# Fitting an antibody to a glutaredoxin family protein

The target is a glutaredoxin family protein from Jeotgalibacillus: MKLTLYTRPTCSDCQQAKKYLKEESIPYTEIDLSNQPDKEGELRAVTGTGIVPAFVFSKQLFFGIKVKRDVYIGFERNEAAVRKLSQAIKSG

The starting binder is an antibody Fv: VH: QVQLVESGGGVVQPGRSLRLSCAASGFTFSVYNMHWVRQTTGKGLEWVAIINYDGNSQYYADSVKGRLTISRDNSKNTLYLQMNSLRVEDTALYYCARAFFEPNSDFMYLDIWGQGTMVTVSS VL: DIQMTQSPSTLSASVGDRVTITCRASQSINDELAWYQQKPGKAPNLLIYKASTLQSGVPSRFSGSGSGTEFTLTISSLQPDDFATYYCQQDYRPHTFGQGTRVEIK

Computed backbone of the complex, before any changes:
């Protein structure tokens, strides 16, 4: 399972998200949306919205051709779920 | 506007090769799994191949395994089907199709289709 | 492979009729079934996914039901735009389509 985090430089909830992930040594890919129109399109395609921070937990199934994406918008509002899934990445 | 446009079809003899292309526009191609599906009057719709969004995994119908190869170039928003050792039974209209997704689901239902490119294999 | 068998192969109906098409899987596929509509000379369109969920923009006269091995597409009151061929497709183990059901004018 992999974590992708979409962020903006002016987003305080994004800073809290990155702080948590760094402190807990959670492996993740950050996509900073500043001045990246193609990445804005990606965010909207994957999450359905332009709101950050967006947590995308991706799991590949069936020889890697099926993909399951669990999406959480906002760190503070989804903290329990994000913490649970992030710790599952470390253990597994 | 979301669009898929297939090309590269034609009339060829058995044993020859063709390369089909599918140009994608109006959506973020690199996050979608992509499919080839073919159609004949006798068999209707027949799934051919799947490639995952990053291009690292592929899966084929048994009838085409070893002869057809699916690939993609995300920098060019293009899906490909390399068709080798063509047989008469490969004669079909070939569609490319996009699998949409929803949160917390792994399904691959095909929400966007091209109009198809015709491949005819005959002596 | 999971085989998908549709019935009938061809169906003749009039505008306003209730139309029912069935799809049987050779093994349980839970709810992992889609229905597609295809008009002559055009690409297929997704109508229903997860057995019963209507795709956005699909008229409410279309409905899907079933789970396991038996699935039904229903058109409650057939319209002129509904004369087409309908395919089911299982997504449990990618992928197989039914052989199609052509709905024709009576």
């Amino acid at each position: 399972m992999k974590l992708t985090l979409y962020t903006r430089p002016t987003c305080s909830d994004c800073q809290q998200a990155k702080k948590y992930l760094k402190e807990e040594s959670i492996p993740y890919t950050e996509i900073d949306l500043s001045n990246q129109p193609d990445k804005e399109g990606e965010l909207r395609a994957v999450t359905g919205t332009g709101i950050v921070p967006a947590f995308v937990f991706s799991k590949q199934l069936f020889f890697g051709i099926k993909v399951k994406r669990d999406v959480y918008i906002g760190f503070e509002r989804n903290e329990a779920a994000v913490r649970k899934l992030s710790q599952a990445i470390k253990s597994g | 506007q979301v669009q898929l446009v297939e090309s590269g079809g034609g009339v060829v003899q058995p044993g020859r090769s063709l390369r089909l292309s599918c140009a994608a526009s109006g959506f973020t191609f690199s996050v979608y799994n992509m499919h080839w599906v073919r159609q004949t009057t006798g068999k209707g719709l027949e799934w051919v191949a799947i490639i995952n969004y990053d291009g690292n995994s592929q899966y084929y119908a048994d009838s085409v395994k070893g002869r057809l190869t699916i690939s993609r170039d995300n920098s060019k928003n293009t899906l490909y089907l390399q068709m080798n050792s063509l047989r008469v039974e490969d004669t079909a209209l070939y569609y490319c199709a996009r699998a949409f997704f929803e949160p917390n689901s792994d399904f691959m239902y095909l929400d966007i289709w091209g109009q198809g490119t015709m491949v005819t294999v005959s002596s | 492979d999971i085989q998908m068998t549709q019935s009938p192969s061809t169906l003749s109906a009039s505008v306003g009729d209730r139309v029912t098409i069935t799809c049987r899987a050779s093994q349980s596929i839970n709810d992992e079934l889609a229905w597609y509509q295809q008009k002559p000379g055009k690409a297929p369109n997704l109508l229903i996914y997860k057995a019963s969920t209507l795709q956005s923009g699909v008229p409410s006269r279309f409905s899907g039901s079933g789970s396991g091995t038996e699935f039904t597409l229903t058109i409650s009151s057939l319209q002129p735009d509904d004369f087409a061929t309908y395919y089911c497709q299982q997504d449990y183990r990618p992928h197989t389509f039914g052989q199609g059901t052509r709905v024709e004018i009576k």

The site spans the target's helical residues Gly41 to Val46, the strands and connecting loop from Ser58 to Val71, and nearby Lys2. Numbering is sequential along each chain, not by an antibody scheme. Every structure here, like every gain, loss or tie, is computed rather than measured. Each mutant is built on and compared with the baseline, the best design so far.

## CDR-H2 and the target's strands and loop

What does heavy-chain Asn56→Asp/Met108→Asn do? The modelled interface improves, and both mutations enter the baseline. In CDR-H2, Asn56 has no steady partner, whereas the negatively charged Asp forms a salt bridge with target Lys2. In CDR-H3, Met108 rests against target Lys66, which the shorter Asn only grazes. Elsewhere, heavy-chain Ser30 and Tyr53 gain hydrogen bonds while Asn33 and Asn52 lose theirs. Neither mutation can be credited alone.

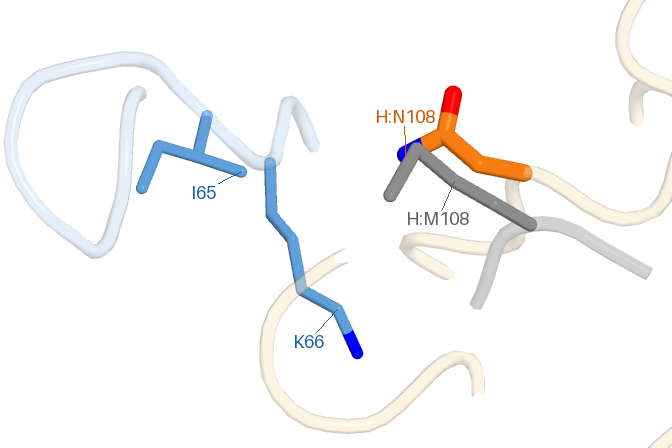
Heavy-chain Met108→Asn beside target Ile65 and Lys66, with the old side chain gray, the new one orange and target residues blue. Only one of the repeated predictions is pictured each time, with dashes for its possible hydrogen bonds; the text counts only contacts that most of the models share.

Does lengthening that acid, with heavy-chain Asp56→Glu, matter? The prediction hardly moves, so Asp stays. Glu only brushes target Lys2, and heavy-chain Asp54 also loses its bridge to that lysine. New contacts, including heavy-chain Ile50 against target Ile65, may compensate, or these bridges may contribute little.

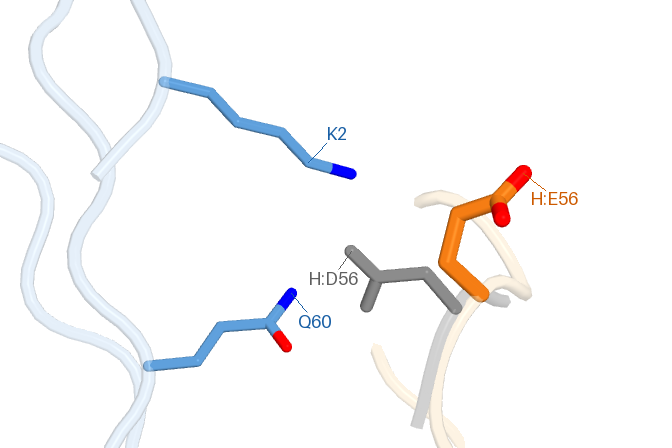
Heavy-chain Asp56→Glu with target Lys2 and Gln60.

How does heavy-chain Tyr59→Pro fare? It comes out ahead in the prediction and is carried forward. Tyr lies against target Ile65, while the compact Pro ring meets both Gly64 and Ile65, and heavy-chain Asp106 gains contact with target Lys68. A closer fit to the target's loop may help in this setting.

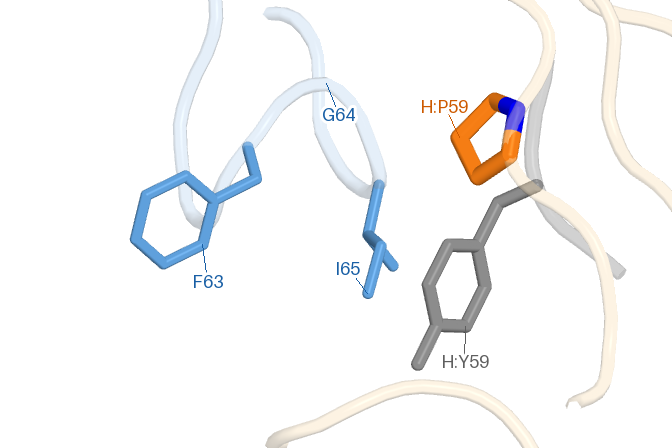
Heavy-chain Tyr59→Pro with target Phe63, Gly64 and Ile65.

## Along the target strand from Lys66 to Val71

What follows from light-chain Glu32→Leu/Asp91→Glu? The modelled interface deteriorates sharply, and the baseline stands. Glu32 in CDR-L1 and Asp91 in CDR-L3 both form salt bridges with target Lys66. Leu has no charge to offer, the longer Glu91 keeps only a backbone hydrogen bond, and heavy-chain Asp106 loses its bridge too. This lysine seems to favor a precisely placed cluster of acids.

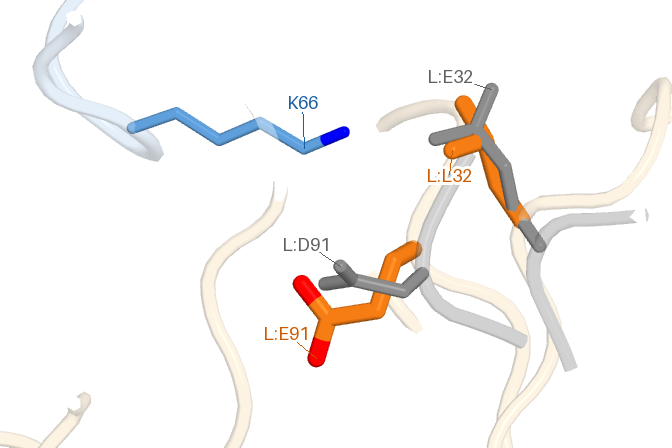
Light-chain Glu32→Leu/Asp91→Glu around target Lys66.

What about heavy-chain Asn33→Tyr, in CDR-H1? This mutant falls far behind in the prediction and is dropped. Asn33 lightly touches target Val67 and Arg69, and with Tyr the binder cannot be placed reliably. There may be too little room for an aromatic ring.

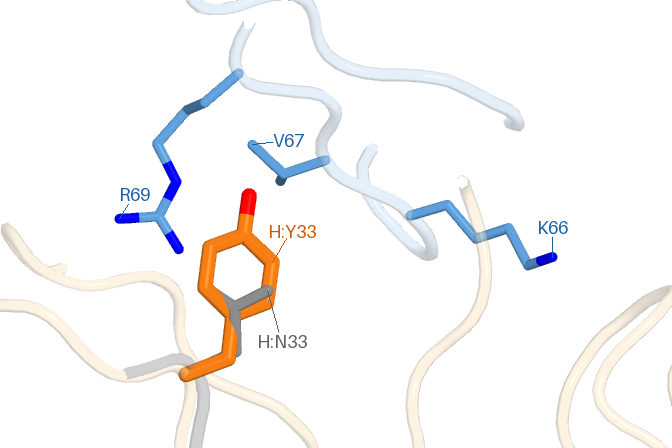
Heavy-chain Asn33→Tyr laid onto the earlier design's pose, with target Lys66, Val67 and Arg69.

Where does heavy-chain Tyr53→Thr/Phe101→Leu land? Far behind the baseline in the prediction. Tyr53 in CDR-H2 hydrogen-bonds to target Ser58 and lies against Val67 and Arg69, while Phe101 in CDR-H3 covers target Val46 and Arg69. The smaller replacements yield no dependable complex. Losing broad aromatic surfaces is a plausible cause, though the two effects cannot be separated.

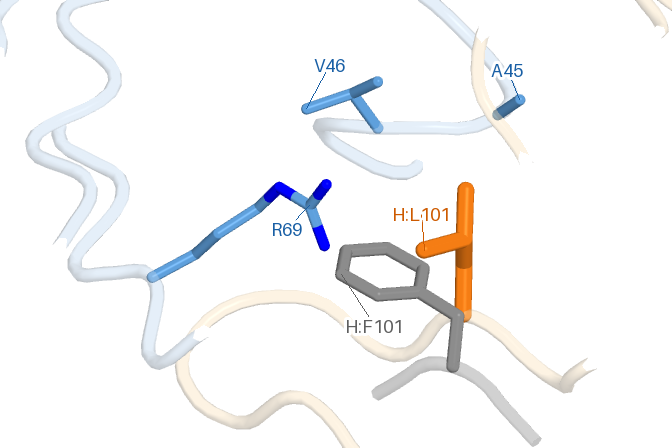
Heavy-chain Phe101→Leu with target Ala45, Val46 and Arg69.

And if rings are added, with heavy-chain Asp54→Trp/Asn104→Tyr? The modelled interface deteriorates greatly, so neither is kept. Trp54 trades a salt bridge with target Lys2 for packing against Lys2, Ser58, Gln60 and Val67. In CDR-H3, Tyr104 preserves the hydrogen bonds to the backbone of target Arg69 and Val71 and adds contact with Asp70. The extra packing may not repay the lost charge pairing.

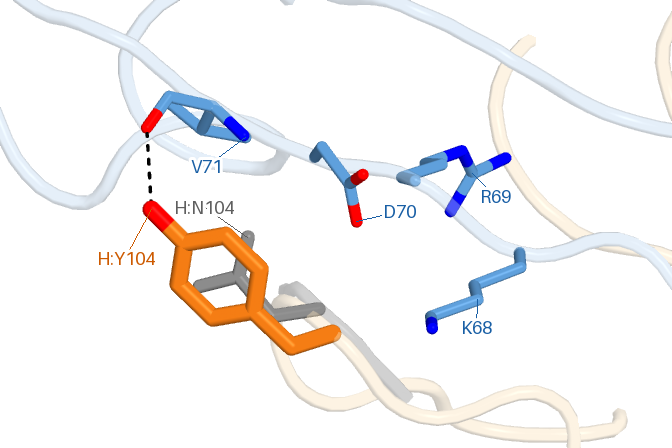
Heavy-chain Asn104→Tyr with target Lys68, Arg69, Asp70 and Val71.

## Around target Lys2, Ser58 and the helix

What happens with heavy-chain Tyr53→His/Asp56→Arg? The mutant comes out far behind in the prediction and is set aside. In the baseline, Tyr53 bonds to target Ser58, and Asp56 engages target Lys2 and Gln60. The mutant has no trustworthy placement. His has less reach than Tyr, and Arg would bring positive charge toward a lysine, so either could be responsible.

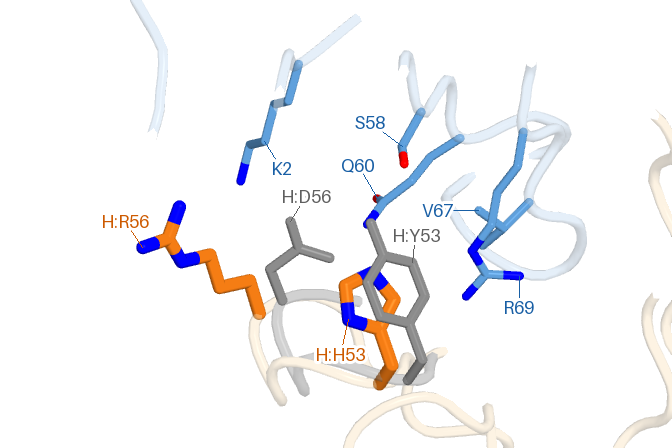
Heavy-chain Tyr53→His/Asp56→Arg with target Lys2, Ser58, Gln60, Val67 and Arg69.

How does heavy-chain Ser30→Asp/Tyr53→Phe compare? The modelled interface deteriorates severely, leaving the baseline in place. The binder shifts: in CDR-H1, Ser30's hydrogen bond to target Glu42 gives way to one from Asp30's backbone to target Lys2. Phe53, lacking a hydroxyl, touches target Ser58 without bonding and leaves Arg69. The missing hydroxyl, or repulsion between the new acid and target Glu42, could drive the shift.

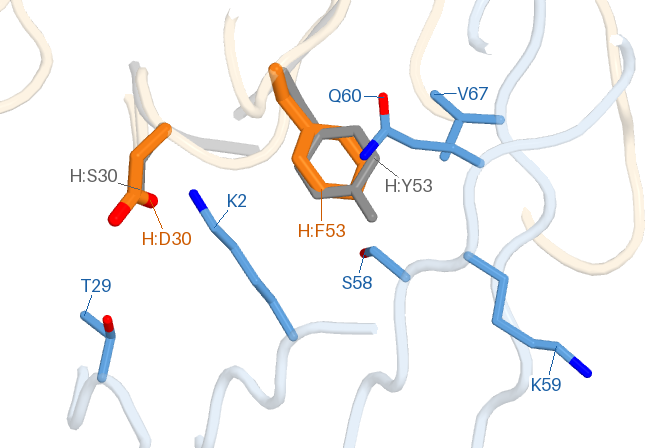
Heavy-chain Ser30→Asp/Tyr53→Phe, the old binder laid onto the new pose, with target Lys2, Ser58, Gln60 and Val67.

What comes of heavy-chain Asn52→Val/Phe100→Lys? The pair comes out ahead in the prediction and joins the baseline. Like Asn, Val52 sits against target Val67, a nonpolar neighbor it may suit better. Neither Phe nor Lys at CDR-H3 position 100 holds a steady target contact. Heavy-chain Ser57 gains packing against target Gly64, while heavy-chain Asp56 loses its bond to target Gln60. The contacts do not settle which mutation helps.

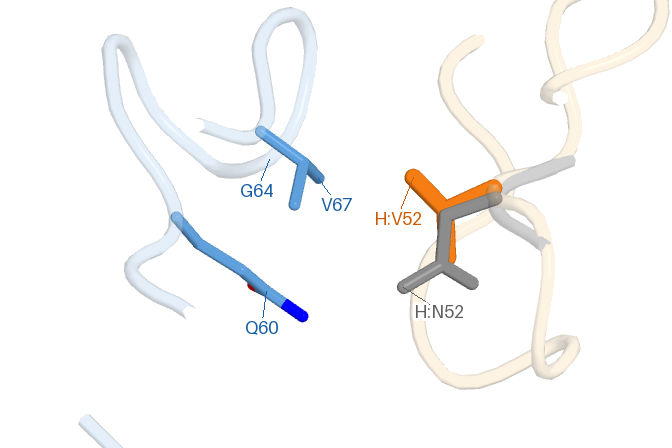
Heavy-chain Asn52→Val with target Gln60, Gly64 and Val67.

Does heavy-chain Pro103→Gln, in CDR-H3, change things? It finishes level in the prediction, and Pro remains. Gln keeps Pro's contact with target Val71 and hydrogen-bonds to the backbone of Val46 and Thr47. However, heavy-chain Asn104 loses its bond to target Val71, perhaps cancelling the gain.

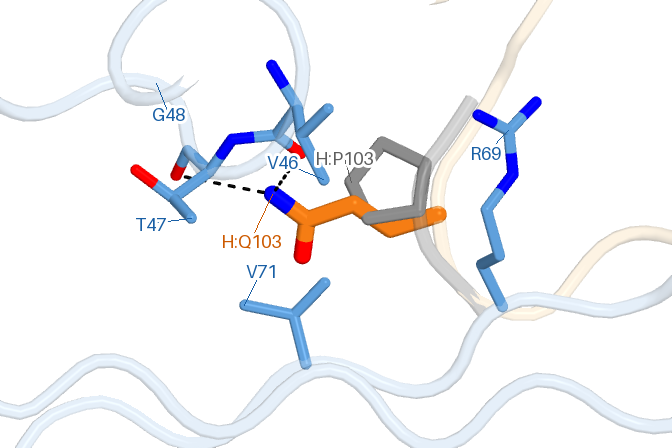
Heavy-chain Pro103→Gln with target Val46, Thr47, Gly48, Arg69 and Val71.

## Across the heavy-chain and light-chain loops

What is the effect of heavy-chain Tyr53→Ser/Ser57→Asn? The modelled interface deteriorates drastically, and both are discarded. No reliable arrangement emerges. Ser offers a hydroxyl but probably cannot reach target Ser58 or cover Val67 and Arg69 as Tyr does. The larger Asn may also disturb heavy-chain Ser57's hydrogen bond to the backbone of target Gly64.

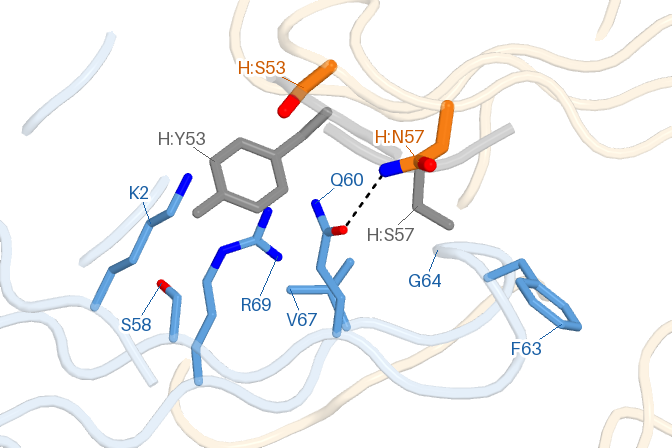
Heavy-chain Tyr53→Ser/Ser57→Asn with target Ser58, Phe63, Gly64, Val67 and Arg69.

How about heavy-chain Asp106→Asn/light-chain Asp91→Arg? This mutant trails far behind the baseline in the prediction. Asp106 in CDR-H3 lies against target Leu61 and Lys68 and pairs with Lys66, to which light-chain Asp91 also bonds through its backbone. The new contacts are uncertain, but neutralizing one acid and reversing the other's charge probably makes the pocket inhospitable to lysine.

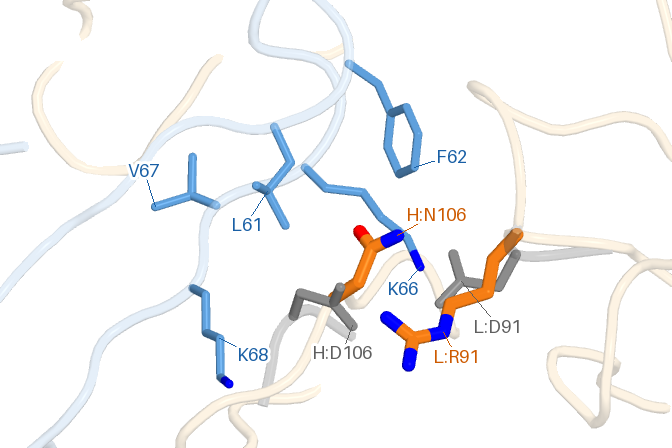
Heavy-chain Asp106→Asn/light-chain Asp91→Arg laid onto the earlier design's pose, with target Leu61, Lys66 and Lys68.

What does heavy-chain Phe101→Asp/light-chain Pro94→Tyr bring? A large deterioration of the modelled interface, so the baseline holds. Phe101 covers target Val46 and Arg69, and Pro94 in CDR-L3 nestles against target Ile65 and Lys66. With no credible structure for the mutant, the reasons are tentative: Asp is a poor partner for valine, and Tyr may crowd the space Pro occupies.

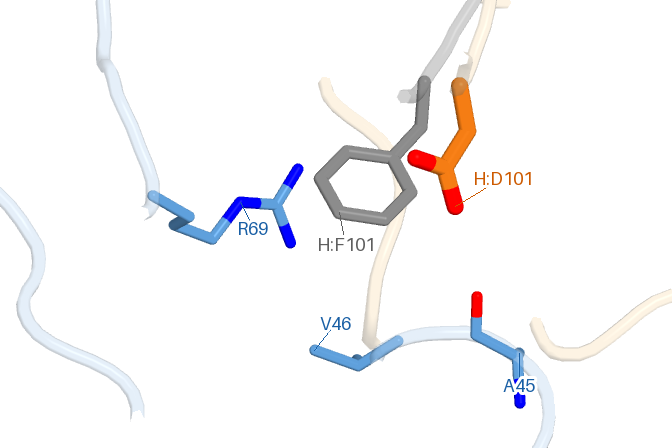
Heavy-chain Phe101→Asp laid onto the earlier design's pose, with target Ala45, Val46 and Arg69.

How does CDR-H2 respond to heavy-chain Val52→Trp/Asp54→Tyr? The prediction puts this mutant far behind, and it is not kept. Its position on the target is unresolved. Trp may be too bulky where Val meets target Val67, and Tyr cannot reproduce Asp's salt bridge with target Lys2.

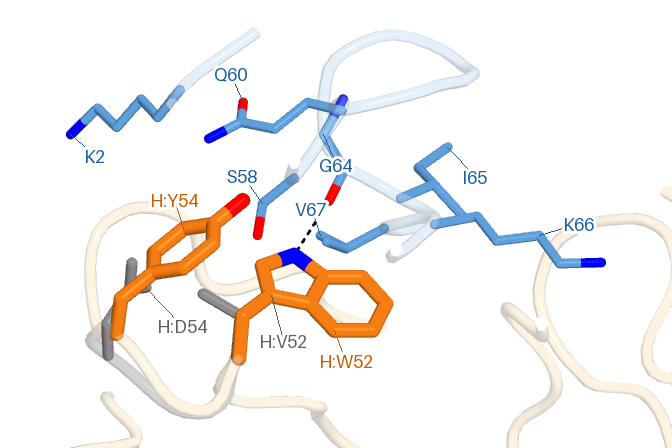
Heavy-chain Val52→Trp/Asp54→Tyr with target Lys2, Ser58, Gln60 and Gly64 through Val67.

And heavy-chain Asp56→Tyr/light-chain Glu32→Asp? It comes out behind in the prediction, so the baseline is unchanged. Tyr56 leans on target Lys2 and Gln60 in place of the salt bridge. Light-chain Asp32 keeps Glu's charge but scarcely reaches target Lys66, losing that bridge as well. Length may therefore matter alongside charge.

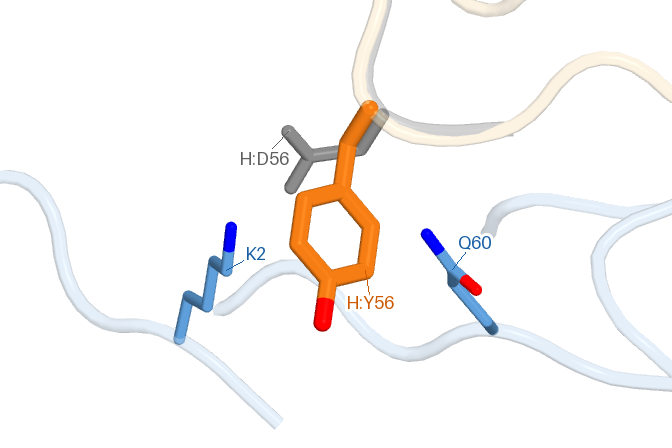
Heavy-chain Asp56→Tyr with target Lys2 and Gln60.

## Beside target Phe62 and Ile65

What results from heavy-chain Pro59→Tyr/light-chain Arg93→Gly? The prediction is roughly a tie, and neither is adopted. The restored Tyr59 touches target Phe63 as well as Ile65, while Gly in CDR-L3 gives up most of Arg's contact with target Phe62. Pro's earlier advantage may depend on its surroundings, or be offset here by the light-chain mutation.

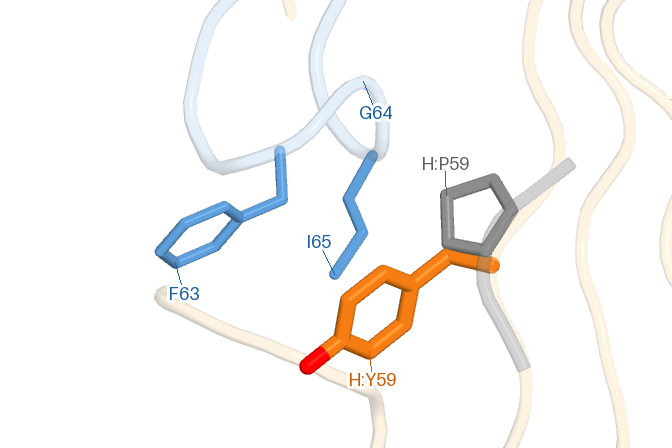
Heavy-chain Pro59→Tyr with target Phe63, Gly64 and Ile65.

Where does heavy-chain Ser105→Asp/light-chain Arg93→Tyr stand? The modelled interface is about as good as before, and the baseline stays. In CDR-H3, Asp105 only skims target Val67, Lys68 and Arg69, as Ser does. Tyr93 keeps contact with target Phe62 and adds Ile65. Possibly offsetting this, light-chain Pro94 loses contact with target Ile65, and heavy-chain Asp106 loses its bridge to target Lys66.

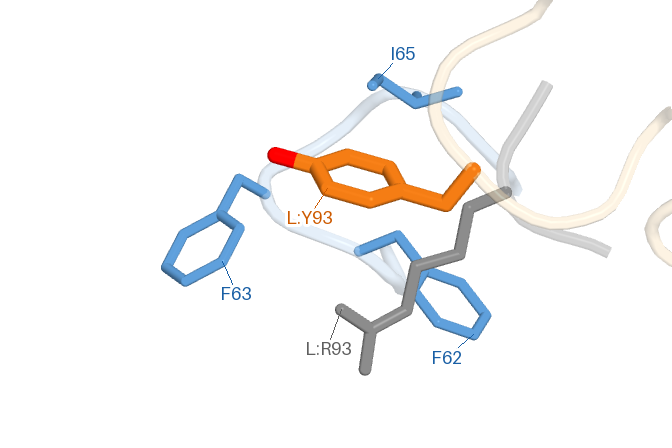
Light-chain Arg93→Tyr with target Phe62, Phe63 and Ile65.

## The whole interface

The best design carries heavy-chain Asn52→Val/Asn56→Asp/Tyr59→Pro/Phe100→Lys/Met108→Asn and the original light chain. It comes out far ahead of the start in the prediction, with a confidently modelled interface.

Its sequence is: VH: QVQLVESGGGVVQPGRSLRLSCAASGFTFSVYNMHWVRQTTGKGLEWVAIIVYDGDSQPYADSVKGRLTISRDNSKNTLYLQMNSLRVEDTALYYCARAKFEPNSDFNYLDIWGQGTMVTVSS VL: DIQMTQSPSTLSASVGDRVTITCRASQSINDELAWYQQKPGKAPNLLIYKASTLQSGVPSRFSGSGSGTEFTLTISSLQPDDFATYYCQQDYRPHTFGQGTRVEIK

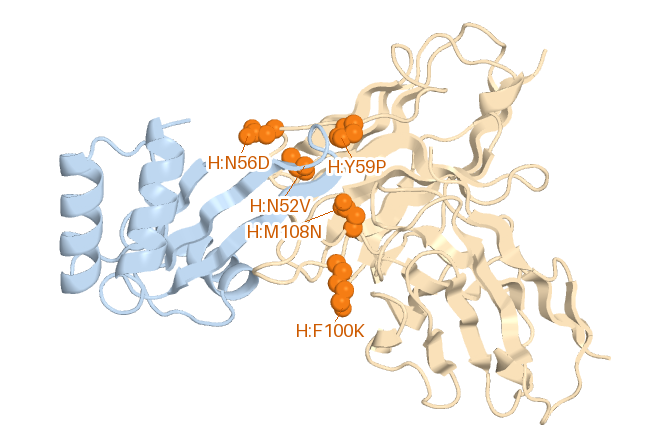
The final complex, with the target pale blue, the binder pale orange and side chains that differ from the start as orange spheres.

What, then, does this target want? The predictions favor acids around its lysines. Heavy-chain Asp54 and Asp56 face target Lys2, with Glu tolerated at 56. Heavy-chain Asp106 and light-chain Glu32 and Asp91 surround target Lys66.

They also favor aromatic rings at heavy-chain Tyr53 and Phe101, against target Val67, Val46 and Arg69. Every mutant replacing either falls far behind, although each carries a second mutation. Compact residues suit the stretch around target Ile65 and Val67: heavy-chain Asn33, Val52 and Pro59, and light-chain Pro94. Small polar residues, heavy-chain Ser57, Asn104 and Asn108, hydrogen-bond to the target's backbone in the final model. Heavy-chain positions 103 and 105 and light-chain 93 appear more permissive.

The predictions argue against stripping or reversing the charges facing target Lys2 and Lys66, shrinking the two aromatic residues, or putting bulky rings at heavy-chain 33, 52 or 54, even where a ring touches more of the target.